# Nanobody design against a Pseudomonas aeruginosa acyl-CoA dehydrogenase family protein

Target sequence: MDFNLDDSQKKLARQIAETCRERLPERPTAHFSPEQWAVCGEAGLLGLSIPRDYGGQGLGALSTAVAMHAFGHSCADMGLVFAAAAHQFACAMPIVEFASESLRRDLLPKMASGCCR

Starting nanobody, numbered sequentially along the chain: QVQLQESGGGLVQAGDSLRLSCAASGRTDSVLVTGWFRQAPGKEREFVAGITKYLQHPHYADFVKGRFTISRDNVKNTVYLQMNSLKPEDTAVYYCAAGSPYYGYGRYGRYDYWGQGTQVTVSS

Predicted complex (target, then binder):
């Protein structure tokens, strides 16, 4: 992020970086870790743009980009960061935009939490 | 629209135990974390414990770790706080709160829904 971030966006980036430092691995891993995935879900990193009515953070596009940049910068495990991005932007967001309300209510809370369906 | 109903508060003596319950109703599909907070007279509301819905991973404030246990019954949509070895300093109104995962330090969630509270009084 390389232009006028407001104070709330700067705070967001700091919170993400601190959470990654405290709760995520210090070294890259070669294998998917269900335990680390659960930590990401509990830290709110898997539902950044998912609306709050479904258990997400409800962030807009710019704030989501700020959060993902901080996450990618602070987490040593690039595979984990890529998986979180794909989860949110390739899977969750199409459900937010195009799925029936019944399907959104069934899937989005689970996706935000990291429990996996 | 999530409604939270606390129960189990009361007056006990130091060293006693109490179990608080928080029953959730309404649109509970968005409730991914449930926690307990407390507020003593003249003090700020403070986090006590929280638990995640699906993994049931508990989190505790440092001051109550080891004495309190949080648990969840997903069939009943009810979260419990077992409080053992109670001290007069534990006297407060205890609030159930519900919300979603959050990257903020110290609370382990963003809590959008709150109960009305239940009084716990511990006499010496």
């Amino acid at each position: 992020m390389d232009f006028n971030l407001d104070d709330s966006q700067k705070k967001l980036a700091r919170q993400i970086a601190e959470t990654c430092r405290e709760r995520l691995p210090e070294r890259p891993t070669a294998h998917f870790s269900p335990e680390q995935w659960a930590v990401c879900g509990e830290a709110g990193l898997l539902g950044l743009s998912i609306p709050r009515d479904y258990g997400g953070q409800g962030l807009g596009a710019l704030s989501t980009a700020v959060a993902m940049h901080a996450f990618g910068h602070s987490c040593a495990d690039m595979g984990l960061v890529f998986a979180a991005a794909a989860h949110q932007f390739a899977c969750a967001m199409p459900i937010v935009e195009f799925a029936s309300e019944s399907l959104r209510r069934d899937l989005l809370p689970k996706m935000a939490s990291g429990c996996c369906r | 629209q999530v409604q939270l109903q606390e129960s189990g508060g009361g007056l006990v003596q130091a060293g006693d135990s109490l179990r608080l319950s928080c029953a959730a109703s309404g649109r509970t599909d968005s409730v991914l974390v449930t926690g307990w907070f407390r507020q003593a007279p003249g003090k700020e509301r403070e986090f006590v414990a929280g638990i995640t819905k699906y993994l049931q991973h508990p989190h505790y404030a440092d001051f109550v770790k080891g004495r309190f246990t949080i648990s969840r019954d997903n069939v009943k949509n009810t979260v419990y706080l077992q409080m053992n070895s109670l001290k007069p300093e534990d006297t407060a109104v205890y609030y159930c709160a519900a919300g979603s995962p959050y990257y903020g330090y110290g609370r382990y969630g963003r809590y959008d829904y709150w109960g009305q509270g239940t009084q716990v009084t511990v006499s010496s």

All structures and binding effects here are model predictions, and experiments might show otherwise.

## Round 1

What does V31T/P101Y do to the starting nanobody?

Predicted affinity falls sharply. Position 31 in CDR1 makes no steady contact as either residue. In CDR3, P101 lies against target G41 and E42 and hydrogen-bonds through its backbone to target Q57, whereas tyrosine only grazes target E42 and S113. The pose shifts, and despite new CDR2 contacts with target E42, binder R27 loses its salt bridge to target E101. Tyrosine may be too bulky here.

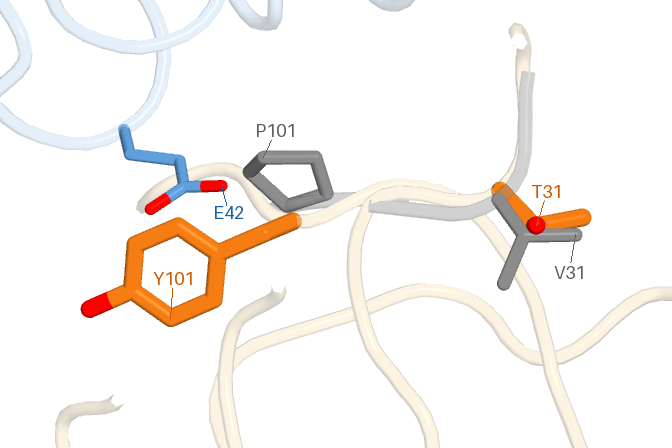
V31T/P101Y near target E42, with the old binder laid onto the new pose, old side chains gray, new ones orange and target residues blue. Here and below, any dashes link polar atoms that lie close in one sampled model; the description keeps to bonds found in a majority of the models.

## Round 2

How does R27K/Y105I compare with the parent sequence?

There is a large fall in predicted affinity, and no reliable pose emerges. The parent's R27, in CDR1, pairs with target E101 and rests against the like-charged target R105. Its Y105, in CDR3, has no steady partner. Lysine keeps the charge, so arginine's shape may matter, or the tyrosine may support its own loop.

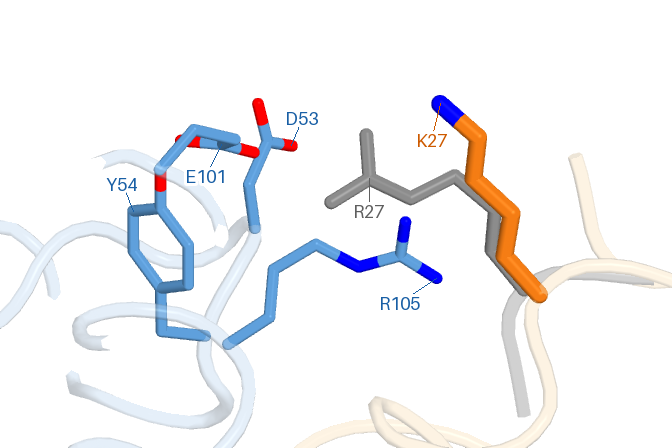
R27K laid onto the earlier pose, near target D53, Y54, E101 and R105.

## Round 3

What follows from Y54G/Y103W?

Predicted affinity falls steeply, leaving the binder's position uncertain. Binder Y54 in CDR2 normally covers target K110, S113 and C115. Binder Y103 in CDR3 nestles among target L12, Q15, I16 and Q57, with backbone hydrogen bonds to target T19 and A43. Glycine removes one ring and tryptophan may crowd the other site, so either could be responsible.

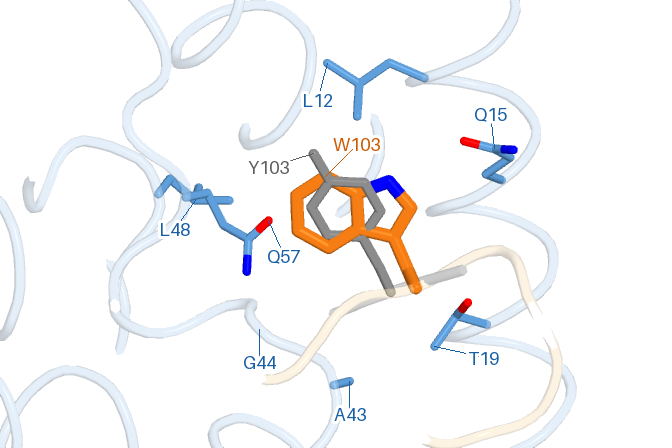
Y103W among target L12, Q15, T19, A43 and Q57.

## Round 4

What is the effect of R27L/Y103G?

Predicted affinity falls a long way, and the model settles on no pose. Leucine cannot form a salt bridge with target E101. Glycine has no side chain to cover hydrophobic target L12 and I16, and its flexibility may loosen CDR3.

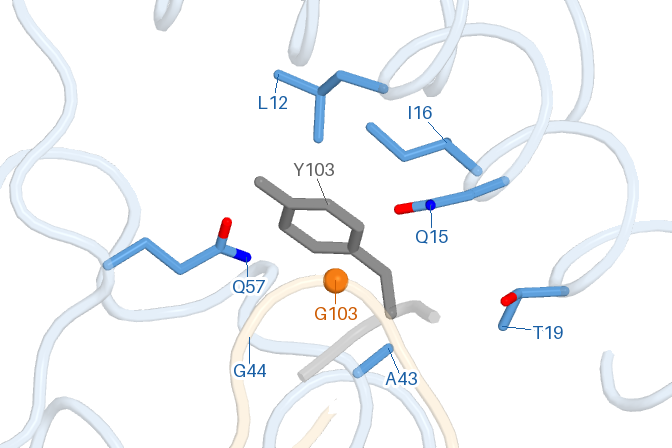
Y103G beside target L12, Q15, I16, T19 and A43.

## Round 5

How does the nanobody fare with H57L/S100D?

Predicted affinity falls, and the binder docks differently. H57 in CDR2 hydrogen-bonds to target E42, which a leucine side chain cannot do, and L57 lies on target Q57 and L59 instead. In CDR3, S100 touches target G55, while aspartate finds no lasting contact. Losing the polar partner for E42 plausibly contributes.

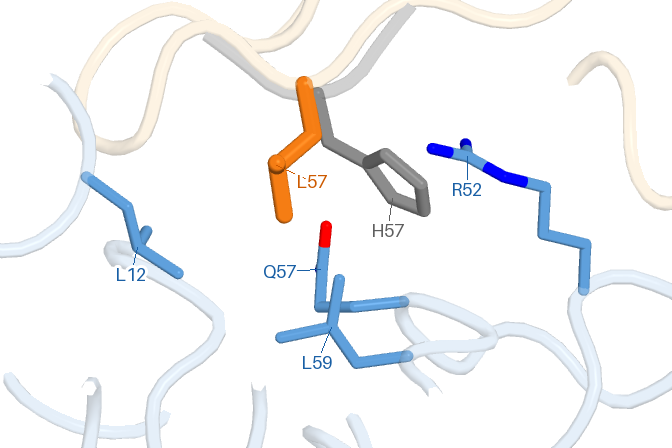
H57L with the old binder laid onto the new pose, near target L12, R52, Q57 and L59.

## Round 6

Where does L32F/Y103T take the design?

The pair brings a fall in predicted affinity. In CDR1, L32 touches target G55, P109 and S113. Phenylalanine keeps the first two and adds target D53 and Y54, but binder R27 and D29 lose their salt bridges, perhaps displaced by the ring. Threonine at 103 retains target L12, I16 and the backbone bond to A43, yet gives up Q15, T19 and Q57.

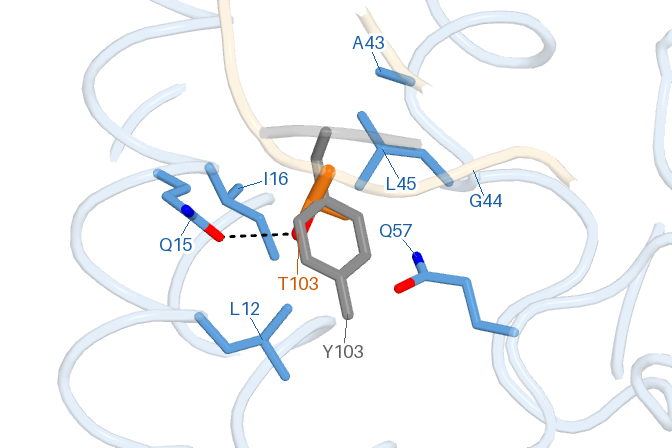
Y103T near target L12, Q15, I16, A43 and Q57.

## Round 7

What happens with D29S/P101Y?

Predicted affinity falls heavily, with no dependable pose. Serine removes the charge through which CDR1's D29 pairs with target R105. P101Y has now accompanied two large losses with different partners, which casts suspicion on it without isolating its effect.

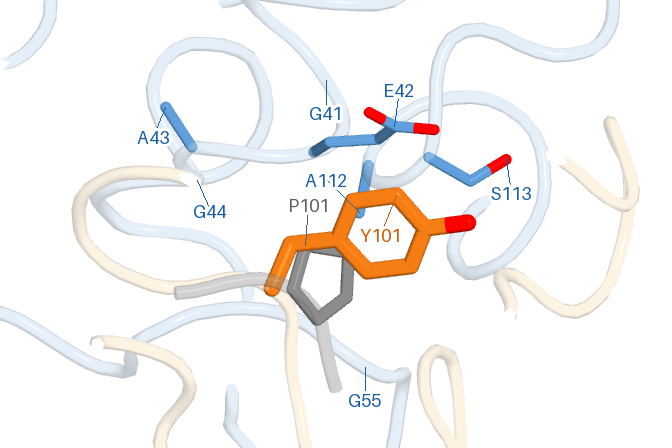
P101Y near target G41, E42, G55 and S113.

## Round 8

What does L55R/H57R change?

Predicted affinity rises, and this variant becomes the parent sequence. Both substitutions are in CDR2. R55 keeps leucine's contact with target A38 and adds hydrogen bonds to the backbone of target S113 and G114. R57 replaces histidine's hydrogen bond to target E42 with salt bridges to target E35 and E42, and also leans on A38. Long, positive side chains seem to suit these acids and backbone groups, though the credit cannot be divided.

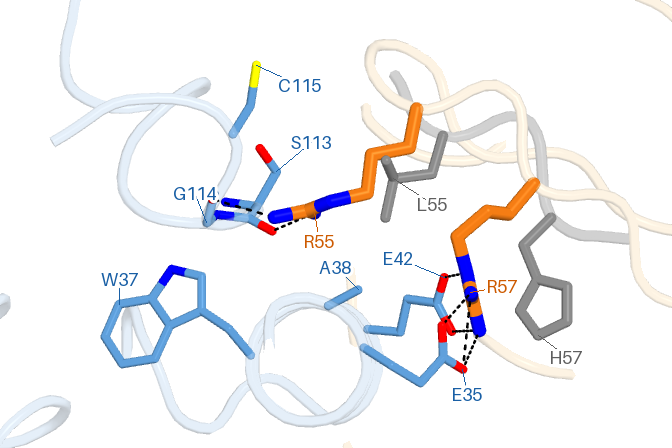
L55R/H57R with target E35, A38, E42, S113 and G114.

## Round 9

How does L32A/R57L affect the parent sequence?

Predicted affinity falls far, and the docking becomes unreliable. Alanine probably cannot fill the space that binder L32 occupies against target G55 and P109. Leucine at 57 has no charge to offer target E35 or E42.

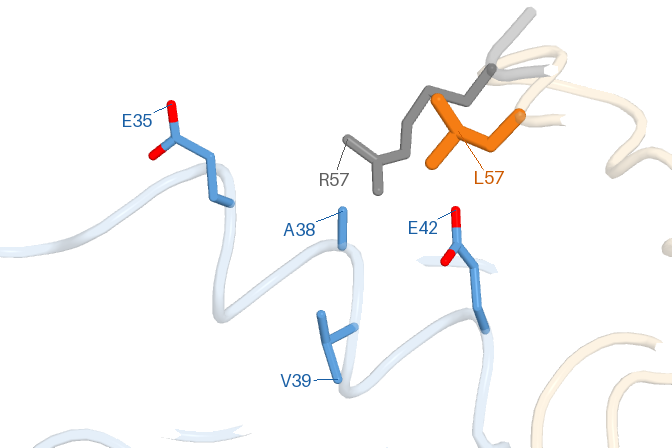
R57L near target E35, A38, V39 and E42.

## Round 10

What comes of L32I/R110P?

A steep fall in predicted affinity follows. Isoleucine keeps leucine's contacts and adds target S113. Proline removes the like-charge pairing of CDR3's R110 with target R52 and bonds to that residue through its backbone. Neither looks harmful locally, but although binder S100 and Y105 gain contacts, P101 leaves target G41 and E42, and Y102 loses its backbone bond to E42. The new proline may reshape CDR3.

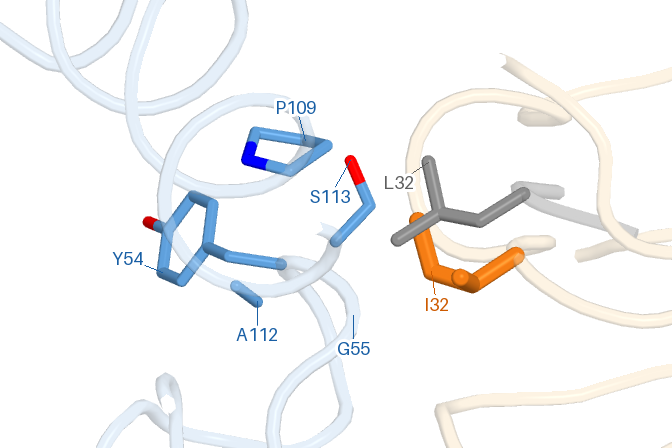
L32I near target Y54, G55, P109 and S113.

## Round 11

What does Y102R/G104A do in CDR3?

Predicted affinity falls greatly, and no pose is trustworthy. Binder Y102 makes a backbone-to-backbone hydrogen bond with target E42, and binder G104 just brushes target Q15. These contacts do not explain the loss, though both residues flank Y103 and may help position it.

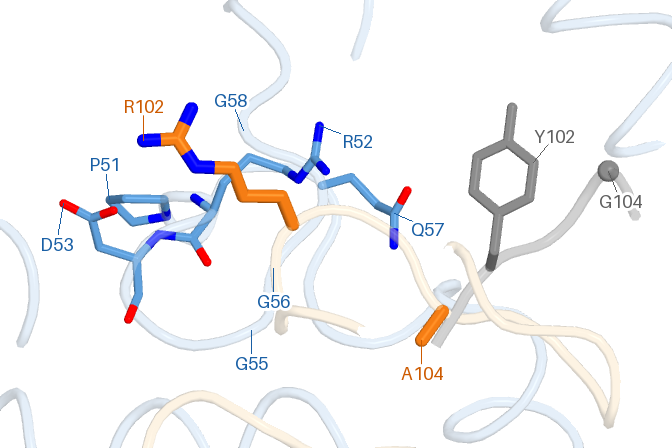
Y102R/G104A laid onto the earlier pose, with target R52, D53, G55 and Q57.

## Round 12

How does Y54D/R57I perform?

The result is a large fall in predicted affinity. Aspartate at 54 hydrogen-bonds to target S113 and still touches C115, but loses the ring's contact with K110. Isoleucine at 57 forfeits both salt bridges and scarcely reaches target E42, which binder T52 also leaves. A new bond from binder R110 to target Q57 apparently cannot compensate.

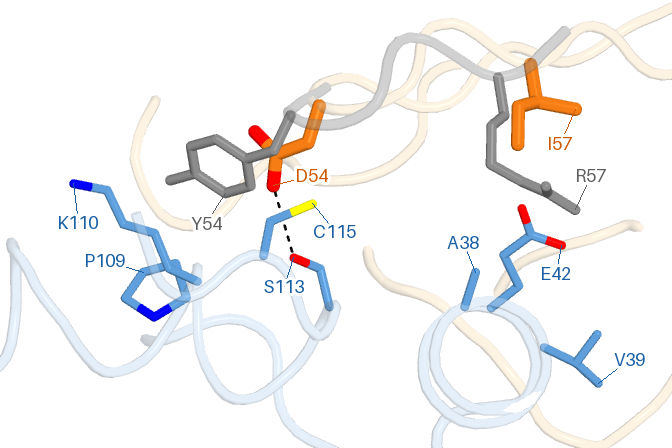
Y54D/R57I near target A38, E42, K110, S113 and C115.

## Round 13

What is the consequence of P101I/D112V?

Predicted affinity falls sharply. Isoleucine still covers target G41 and E42 and reaches S113, but lacks proline's backbone bond to target Q57. Valine abolishes the salt bridge between CDR3's D112 and target R52. Binder Y103 also loses its bond to target T19, and binder R57 nears the like-charged target R23. Losing attachments at both ends of CDR3 is a likely cause.

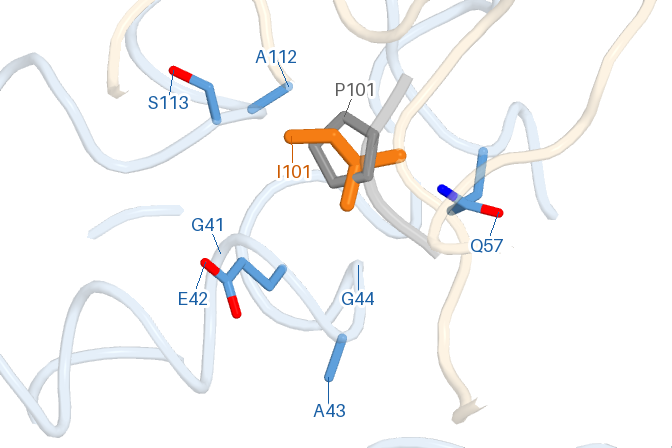
P101I near target G41, E42, Q57 and S113.

## Round 14

What does D29P/S30D do in CDR1?

Predicted affinity rises, making this the new parent sequence. Proline gives up the salt bridge to target R105 but rests against it and target Y54. D30 keeps serine's contact with target D53 and loses that with target Y54. Elsewhere, binder R27 no longer crowds target R105, binder Y54 leaves target S113, and the backbone bond to target T19 passes from binder Y103 to G104. Loop stiffening or reduced repulsion could explain the gain, but neither substitution is tested alone.

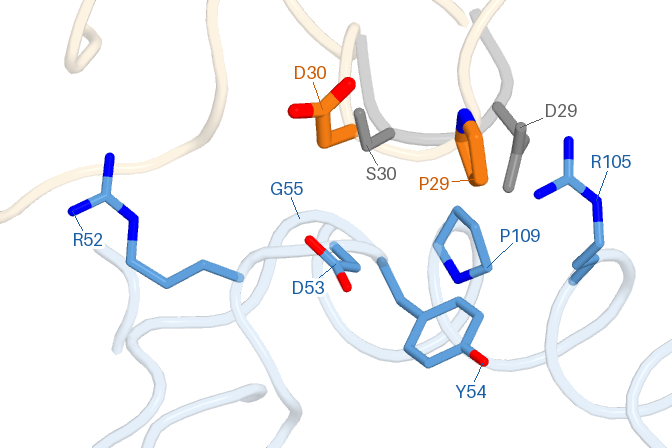
D29P/S30D near target R52, D53, Y54 and R105.

## Round 15

How does Y105W/R110Q compare with the parent sequence?

Predicted affinity falls steeply, and the model cannot place the binder with confidence. In the parent's CDR3, Y105 only grazes target E22, and R110 lies against target R52. Glutamine would remove that like-charge pairing, so the contacts offer little explanation.

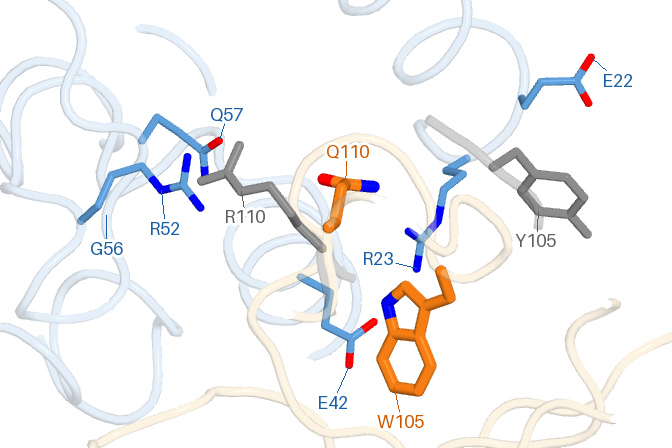
Y105W/R110Q laid onto the earlier pose, near target E22, R23, E42 and R52.

## What this target wants from a binder

The best design carries D29P/S30D/L55R/H57R. Its predicted affinity is far above the starting nanobody's, and its interface is modelled with confidence.

Final sequence: QVQLQESGGGLVQAGDSLRLSCAASGRTPDVLVTGWFRQAPGKEREFVAGITKYRQRPHYADFVKGRFTISRDNVKNTVYLQMNSLKPEDTAVYYCAAGSPYYGYGRYGRYDYWGQGTQVTVSS

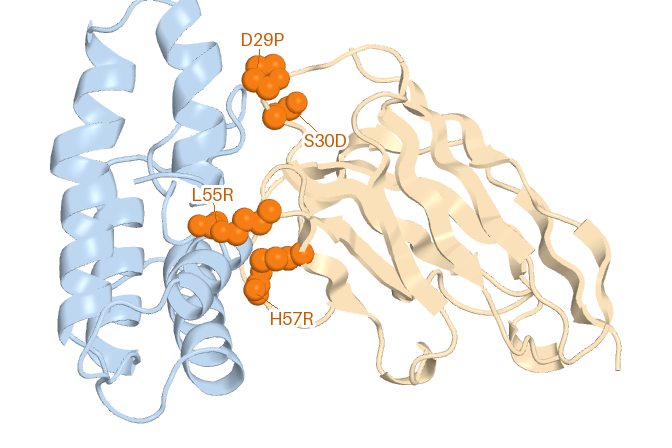
The final complex, with the target pale blue, the binder pale orange and the side chains that differ from the start as orange spheres.

Because the substitutions come in pairs, single-position preferences remain inferences. The predictions favor surrounding target E42 with binder T52, R57, H59, P101 and the backbone of Y102. In CDR2, they favor arginine at 57 for that acid, arginine at 55 for the backbone of target G114, and tyrosine at 54 against target K110 and C115.

In CDR3, they favor compact P101, the ring of Y103 against target L12, Q15 and I16, and acidic D112 opposite target R52. In CDR1, they favor P29/D30, with L32 against target G55 and P109. A salt bridge from position 29 appears dispensable.

The predictions argue against aliphatic residues at 57, bulkier ones at 101, and replacing L32, Y54 or Y103. They also suggest caution with binder R27, G104, Y105 and R110, since every variant that changes one has much lower predicted affinity, even where its contacts look minor or unfavorable.